# Mutating a nanobody against the helical face of an isomerase

The surface this nanobody covered lay across two helical stretches of 5-carboxymethyl-2-hydroxymuconate isomerase from Gammaproteobacteria incertae sedis. One offered mostly small side chains, while the other mixed greasy residues with charged ones. All structures and binding effects here were predicted by computation, not measured.

Target sequence: MPHLIVEYASDALTAEQIESLLNVVHTAAAATALFDQSHIRVRAIPVEHYLVGGERKPFLHVRCHIHAGRTPEQKGLLSETVLVAVRDEGLPVAVVTVEVVDMDRSSYAKHSH

Starting nanobody: DVQLVESGGGVVQPGGSLRLSCVASGYTSSILLIGWYRQAPGKEREKVAHIILPDMPNYADSAKGRFTISRDESKNTVYLQMNSLRPEDTAAYYCRAYVRGEEDSYWGQGTLVTVSS

Predicted starting complex, target first:
Amino acid sequence: MPHLIVEYASDALTAEQIESLLNVVHTAAAATALFDQSHIRVRAIPVEHYLVGGERKPFLHVRCHIHAGRTPEQKGLLSETVLVAVRDEGLPVAVVTVEVVDMDRSSYAKHSH
Amino acid sequence: DVQLVESGGGVVQPGGSLRLSCVASGYTSSILLIGWYRQAPGKEREKVAHIILPDMPNYADSAKGRFTISRDESKNTVYLQMNSLRPEDTAAYYCRAYVRGEEDSYWGQGTLVTVSS
């Protein structure tokens, strides 16, 4: 478990750019050494209707859902590493943001083969 | 004061090789990401490759299979090995780093690579 969800302005990025970005986000999360790499789950959701500051400005937001219990220092490392990795792609977006969301461990369930 | 100093640029024939070096110094917090970018005359600066520390490399499509990014931690140095060089690789090559806790990135002054027959 972590789930890293990329929400992005659908008209700003190509499918190729998004596929490359999924790998970048995976690699950034892996680089923090906070997770078993095989448990990192990354996906992207195109967003058709959006405003930023009251205007249709292209955006990209990464939501990092992790088990609760990490320190502020660890969560900061995750969000900063993902942010710089995404910024380094030079995508045609006006704003990039990353947040870390604690998930309740006792209510999370998983099955893997 | 963070400094990135590039070296290793020069003139080379098509099909040749060059190794660029970037020595990083003066940072007080950890580097999160360091990489290479290039800008040909009249064109926009583009990513060539980066490493997310400690050792997670990523390459632009134009660099895959020909260029290798690597790091010597003991020397605080990042390298770009460029093989099978083409005239289209002619550009100024820049090192860029992102330091933890700092909003802005740092750039080196660049090193010129010219590939000509």
């Amino acid at each position: 478990m972590p789930h890293l969800i990329v929400e992005y302005a659908s008209d700003a990025l190509t499918a190729e750019q998004i596929e490359s970005l999924l790998n970048v986000v995976h690699t950034a999360a892996a680089a923090t050494a906070l997770f078993d790499q095989s448990h990192i789950r990354v996906r992207a959701i195109p967003v058709e209707h959006y405003l930023v500051g009251g205007e249709r400005k292209p955006f990209l937001h990464v939501r990092c859902h992790i088990h609760a219990g990490r320190t502020p220092e660890q969560k900061g490392l995750l969000s900063e590493t993902v942010l710089v990795a995404v910024r380094d792609e030079g995508l045609p977006v006006a704003v990039v943001t990353v947040e870390v969301v604690d998930m309740d461990r006792s209510s999370y369930a998983k099955h893997s083969h | 004061d963070v400094q990135l100093v590039e070296s290793g640029g020069g003139v080379v024939q098509p099909g040749g090789s060059l190794r660029l070096s970037c020595v990083a110094s003066g940072y007080t917090s950890s580097i999160l990401l360091i990489g290479w970018y290039r800008q040909a005359p009249g064109k926009e600066r583009e990513k060539v490759a980066h490493i997310i520390l400690p050792d997670m490399p990523n390459y632009a499509d134009s660099a895959k299979g020909r260029f290798t990014i690597s790091r010597d931690e003991s020397k605080n140095t990042v390298y770009l090995q460029m093989n099978s060089l083409r005239p289209e690789d002619t550009a100024a090559y820049y090192c860029r780093a992102y330091v933890r806790g700092e909003e802005d990135s740092y750039w080196g002054q660049g090193t010129l690579v010219t590939v000509s027959s």

Numbering is sequential along each chain, with no antibody scheme applied. At the start, the binder's CDR2 loop rested on the target's Thr27, Ala28, Ala30 and Ala31, while CDR1 and CDR3 lay against the stretch from Glu73 to Asp88. Each design mutated the current lead, the best-ranked binder up to that point.

## Design 1: Y98W

Y98W sent predicted binding sharply up, and this design became the current lead. In CDR3, Tyr98 had packed against the target's Val84, Arg87 and Asp88. Tryptophan kept those contacts and added a hydrogen bond to Asp88, while the binder's Arg96 no longer sat close to the like-charged Arg87. The broader indole ring may have covered this partly greasy, partly charged patch better.

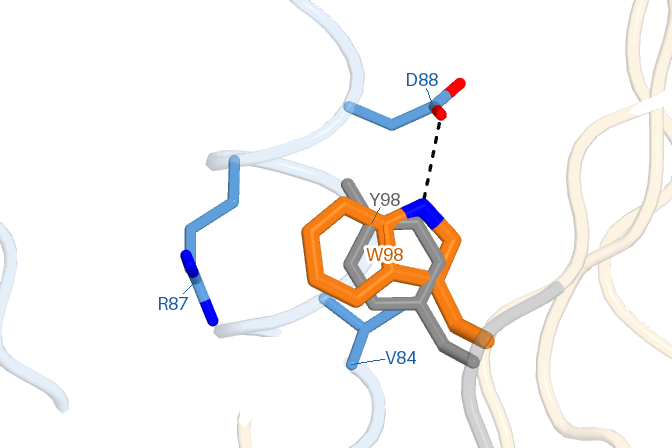
Y98W beside Val84, Arg87 and Asp88, with the old side chain in gray, the new one in orange and target residues in blue. The close-ups each come from a single predicted structure, whose polar contacts are dashed; some don't hold up in repeat predictions, and the text doesn't count them.

## Design 2: L53V+N58Q

With L53V+N58Q, the binder likely ranked alongside the current lead, which stayed in place. Either residue at CDR2 position 53 only grazed the target's Ala31. Asn58 had brushed Val24, whereas the longer glutamine packed against Thr27. Salt bridges also appeared from the binder's Lys47 to Asp88 and Asp104 to Arg87, without evident benefit.

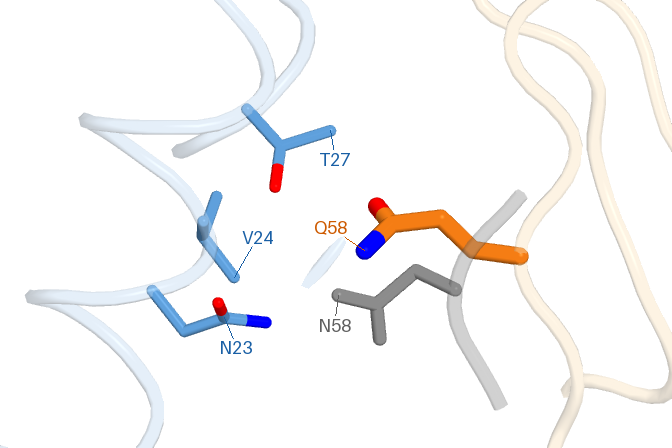
N58Q near the target's Asn23, Val24 and Thr27.

## Design 3: I52V+W98Y

I52V+W98Y brought a large predicted loss in affinity. Ile52 in CDR2 had spanned the target's Thr27, Ala28 and Ala31, and the shorter valine no longer reached Thr27. Tyr98 kept tryptophan's packing partners and still hydrogen-bonded to Asp88. Both side chains had shrunk, so either could have cost useful hydrophobic coverage.

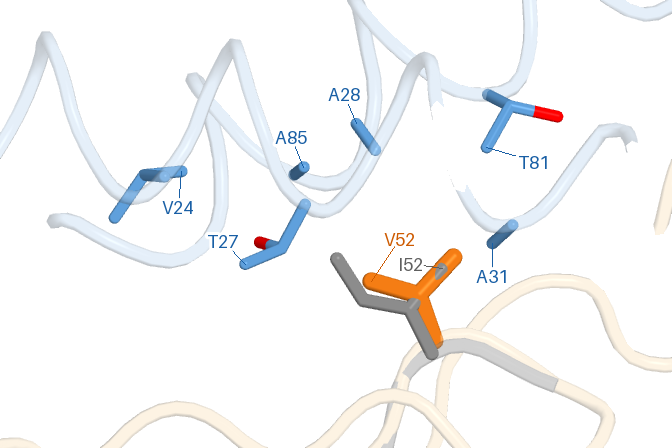
I52V with target residues including Thr27, Ala28 and Ala31.

## Design 4: I34V

With I34V applied, binding was presumably maintained, and the current lead stood. Neither isoleucine nor valine at this CDR1 position touched the target consistently, which probably explains why removing a methyl group mattered so little.

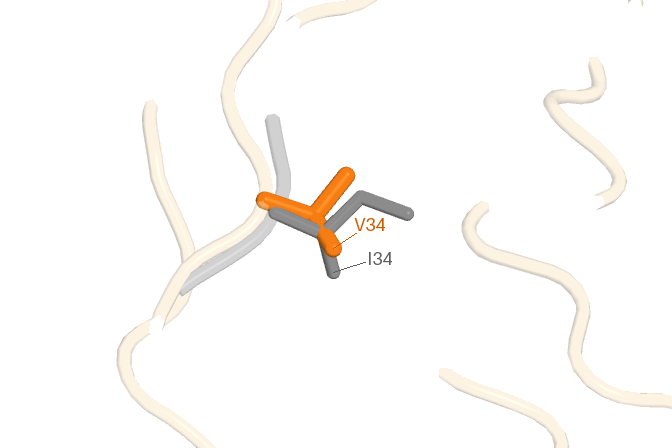
I34V, with no target residue close enough to be drawn.

## Design 5: N58K+V99Y

Carrying N58K+V99Y, the nanobody was predicted to bind about as before, so neither mutation was kept. Lys58 merely skimmed the target's Ser20 and Val24. In CDR3, tyrosine gave up Val99's faint touch on Glu80. The binder's His50 lost its hydrogen bond to Asp88, while Lys47 and Asp104 gained the salt bridges seen in design 2, perhaps balancing things out.

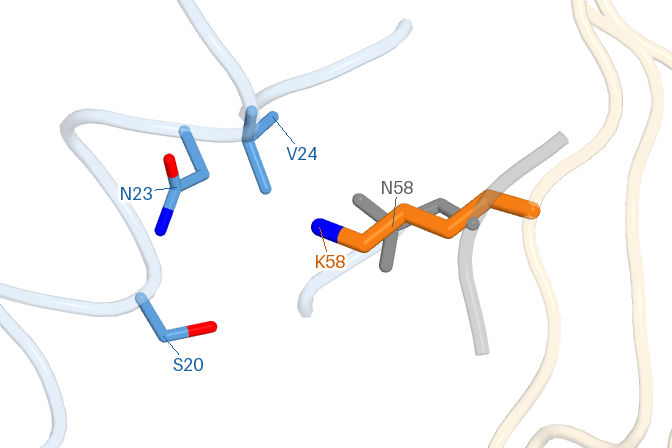
N58K near the target's Ser20, Asn23 and Val24.

## Design 6: L32F+N58F

L32F+N58F drove predicted binding far down. In the current lead, Leu32 of CDR1 lay against the target's Glu80, and Asn58 hardly reached Val24. The variant could not be placed on the target with confidence, so its contacts were unknown. Crowding by a rigid aromatic ring at either site was one possible cause.

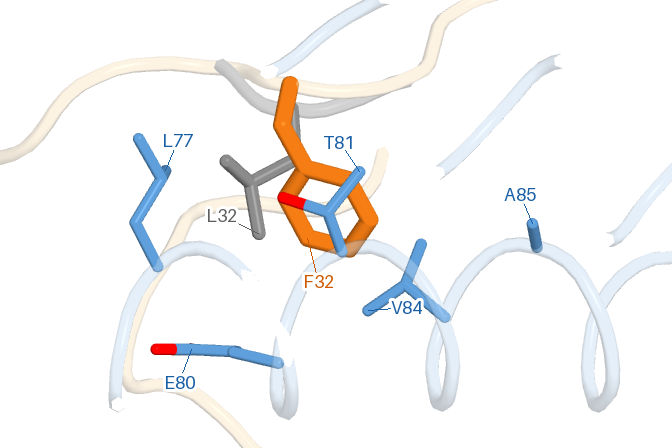
L32F laid onto the earlier design's pose, near the target's Leu77, Glu80, Thr81, Val84 and Ala85.

## Design 7: W98Y+E103P

With W98Y+E103P, the binder was expected to rank below the current lead. Tyr98 retained the packing but lost the hydrogen bond to the target's Asp88, and the binder's Arg96 again approached Arg87. Proline preserved Glu103's backbone hydrogen bond to Arg87, so the contacts pointed more toward position 98, though the pairing left that uncertain.

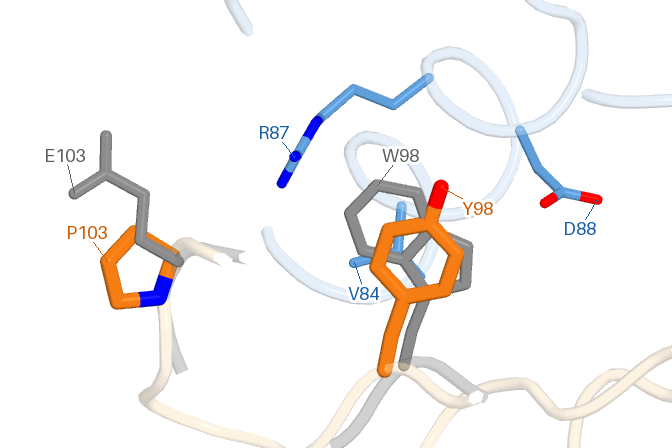
W98Y+E103P beside the target's Val84, Arg87 and Asp88.

## Design 8: H50N+W98Y

H50N+W98Y left computed affinity essentially unchanged, and the current lead stayed. Asparagine took over the hydrogen bond from His50 in CDR2 to the target's Asp88. Tyr98 bonded to Asp88 too, and packed where tryptophan had. Since tyrosine alone had fared much worse in the starting design, Asn50 may have compensated, although the contacts did not show how.

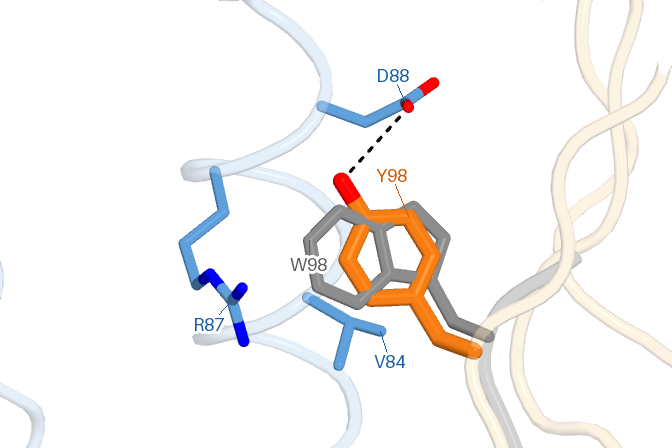
W98Y beside the target's Val84, Arg87 and Asp88.

## Design 9: W98Y+R100Y

With W98Y+R100Y applied, predicted binding was greatly reduced. Arg100 in CDR3 had formed a salt bridge with the target's Glu80, packed on Leu77 and Glu80, and hydrogen-bonded to the Glu73 backbone. Tyr100 only rested against Gly76 and Glu80. A neutral ring seemed a poor substitute beside an acidic residue, but the return to Tyr98, despite its intact contacts, could also have explained the drop.

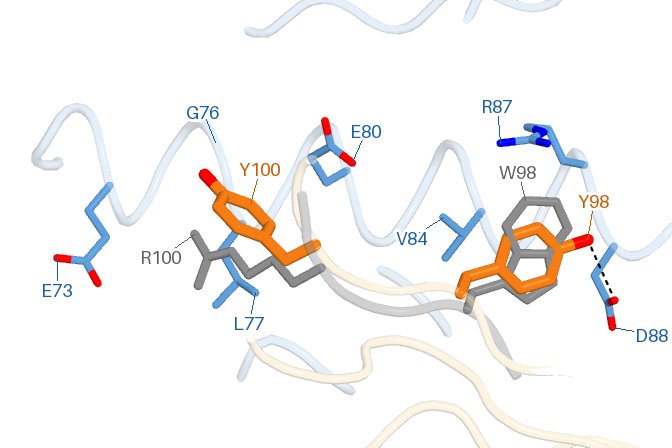
W98Y+R100Y with target residues including Gly76, Leu77, Glu80, Val84, Arg87 and Asp88.

## Design 10: L33I

After L33I, the nanobody was predicted to bind far less readily. Leu33 in CDR1 had packed against the target's Val84, Ala85 and Asp88, and isoleucine lost the Asp88 contact. The two residues are equal in size, but isoleucine branches closer to the backbone, so shape apparently mattered here beyond simple greasiness.

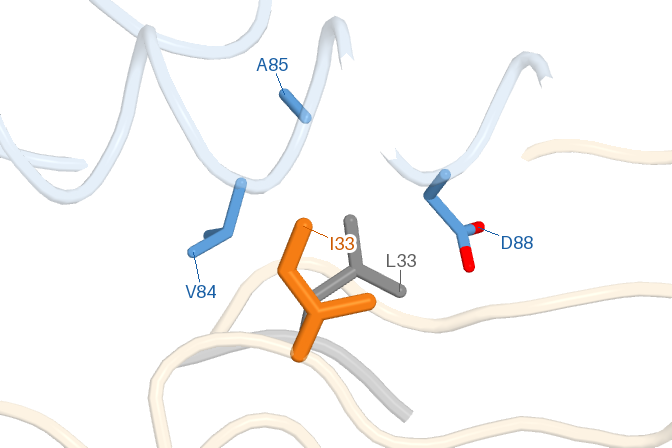
L33I beside the target's Val84, Ala85 and Asp88.

## Design 11: P57M+E103P

P57M+E103P moved predicted binding up, and both mutations joined the current lead. CDR2 position 57 made no lasting target contact before or after, and Pro103 kept the backbone hydrogen bond to the target's Arg87. The gains appeared next door: the binder's Asn58 packed and hydrogen-bonded against Thr27, and Asp104 formed a salt bridge with Arg87. Removing one proline and adding another may have repositioned the loops, but their separate effects were unclear.

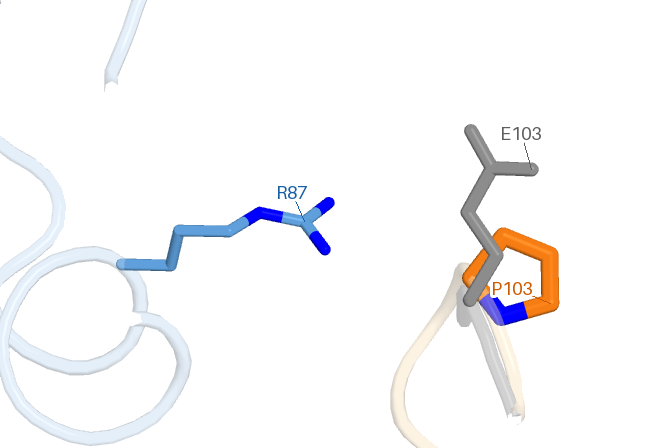
E103P beside the target's Arg87.

## Design 12: L32F+M56Q

With L32F+M56Q, the binder likely ranked far below the current lead. Leu32 had packed on the target's Glu80 and Val84, and Met56 in CDR2 on Thr27, Ala30 and Ala31. As with the earlier Phe32 variant, no reliable complex emerged. The ring may have fitted badly, but putting polar glutamine against an alanine-rich patch was also suspect.

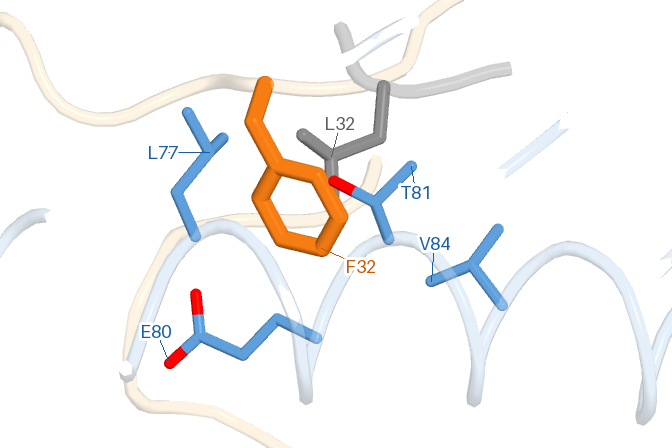
L32F near the target's Leu77, Glu80, Thr81 and Val84.

## Design 13: I52Y+P54T

I52Y+P54T produced no real change in modelled affinity and was not carried forward. Tyr52 kept isoleucine's contacts and reached across to the target's Thr81 and Ala85. Where Pro54 had grazed Ala31, threonine packed against it and hydrogen-bonded to its backbone. However, the binder's Leu33 lost Ala85 and Asn58 let go of Thr27, which may have cancelled those gains.

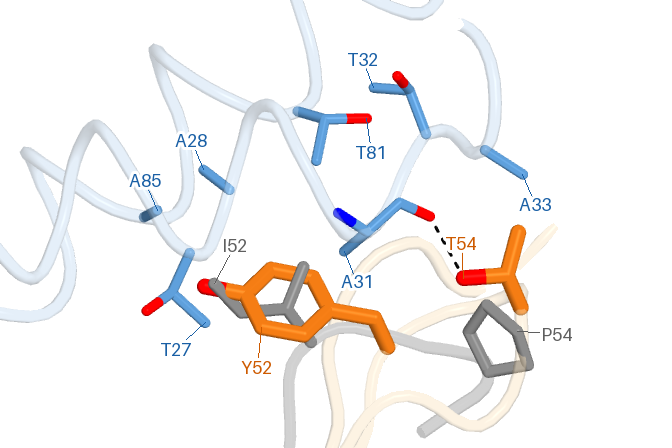
I52Y+P54T with target residues including Thr27, Ala28, Ala31, Thr81 and Ala85.

## Design 14: L32I+L33P

With L32I+L33P applied, binding was presumably much weaker. Together, these CDR1 leucines had covered the target's Glu80, Val84, Ala85 and Asp88, and the variant had no trustworthy binding position. Isoleucine's early branch or proline's backbone constraint could each have disturbed that fit.

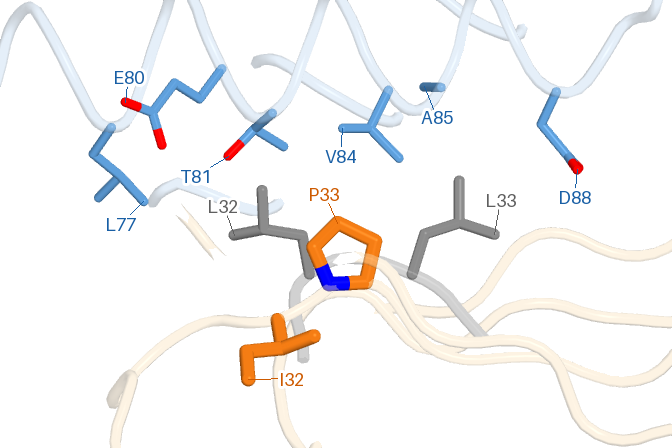
L32I+L33P near target residues including Glu80, Val84, Ala85 and Asp88.

## Design 15: S30D+G101F

Bearing S30D+G101F, the nanobody was predicted to bind more readily and became the current lead. CDR1 position 30 stayed out of regular contact, and Phe101 in CDR3 simply kept glycine's backbone hydrogen bond to the target's Glu80. The binder's Asn58 gained a hydrogen bond to Asn23. Neither new side chain gripped the target, so the contacts left the improvement largely unexplained.

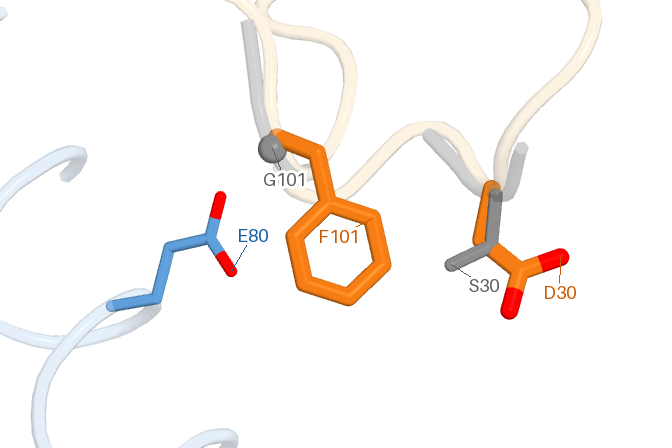
S30D+G101F, with the target's Glu80.

## Design 16: P103T+D104Q

P103T+D104Q left predicted binding flat, and the current lead remained. Thr103 held the same backbone hydrogen bond to the target's Arg87 as proline and glutamate had. Neutral Gln104 gave up aspartate's salt bridge and only brushed Arg87, suggesting that this charge pair contributed little.

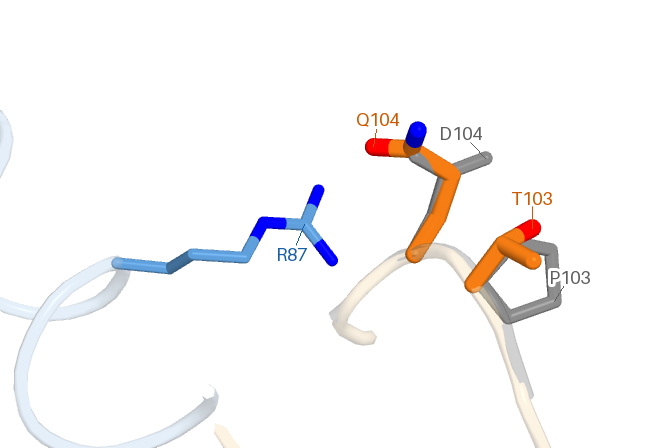
P103T+D104Q beside the target's Arg87.

## Design 17: W98Y

With W98Y alone, the binder was expected to rank far below the current lead. Tyrosine still packed on the target's Val84, Arg87 and Asp88 and hydrogen-bonded to Asp88, so that bond could not account for tryptophan's advantage. The binder's Arg96 moved close to Arg87, and Asp104 lost its salt bridge. The indole's size and shape were the likelier asset, though design 8 suggested that this depended on its neighbors.

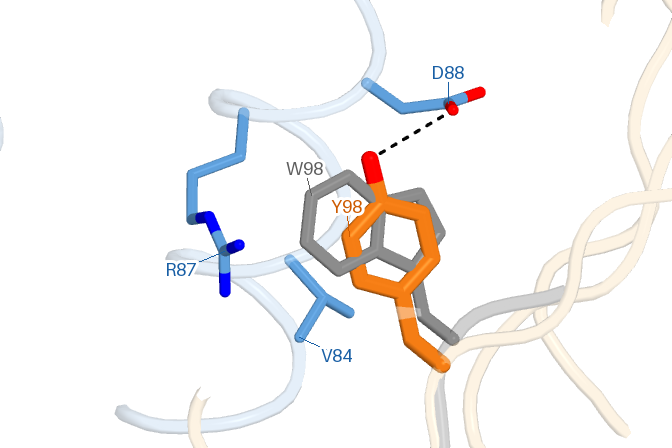
W98Y beside the target's Val84, Arg87 and Asp88.

## What this target wants from a binder

The best overall was design 15, carrying S30D+P57M+Y98W+G101F+E103P. It had a confidently modelled interface and was predicted to bind far better than the starting nanobody.

Final nanobody: DVQLVESGGGVVQPGGSLRLSCVASGYTSDILLIGWYRQAPGKEREKVAHIILPDMMNYADSAKGRFTISRDESKNTVYLQMNSLRPEDTAAYYCRAWVRFEPDSYWGQGTLVTVSS

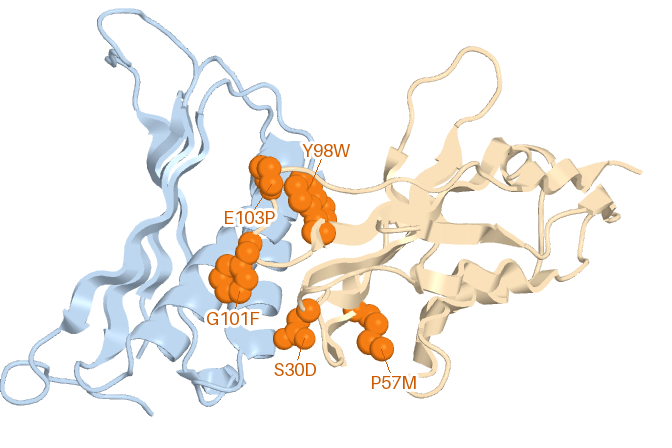
The final complex, with the target in pale blue, the binder in pale orange and side chains that differ from the start as orange spheres.

The predictions favored an interface centered on the target's Val84, Arg87 and Asp88. Tryptophan at binder position 98 was the clearest preference, with Leu32 and Leu33 packing along the same helix. The binder's Tyr37, His50 and Arg96 supplied polar partners for Asp88, and asparagine also served at position 50. Lys47 paired with the target's Glu89, and Arg100 with Glu80.

On the other helix, the favored designs kept hydrophobic Ile52 and Met56 over the target's Thr27 and nearby alanines, with Asn58 hydrogen-bonding at the edge. Binder positions 101 and 103 bonded through their backbones and accepted quite different side chains.

The predictions argued most directly against isoleucine at binder position 33 and, unless Asn50 accompanied it, tyrosine at 98. Replacing Leu32, shortening Ile52, making Met56 polar or removing Arg100's charge also looked risky, though each was tried only alongside another mutation. Extra contacts at the rim were often not enough to raise predicted affinity.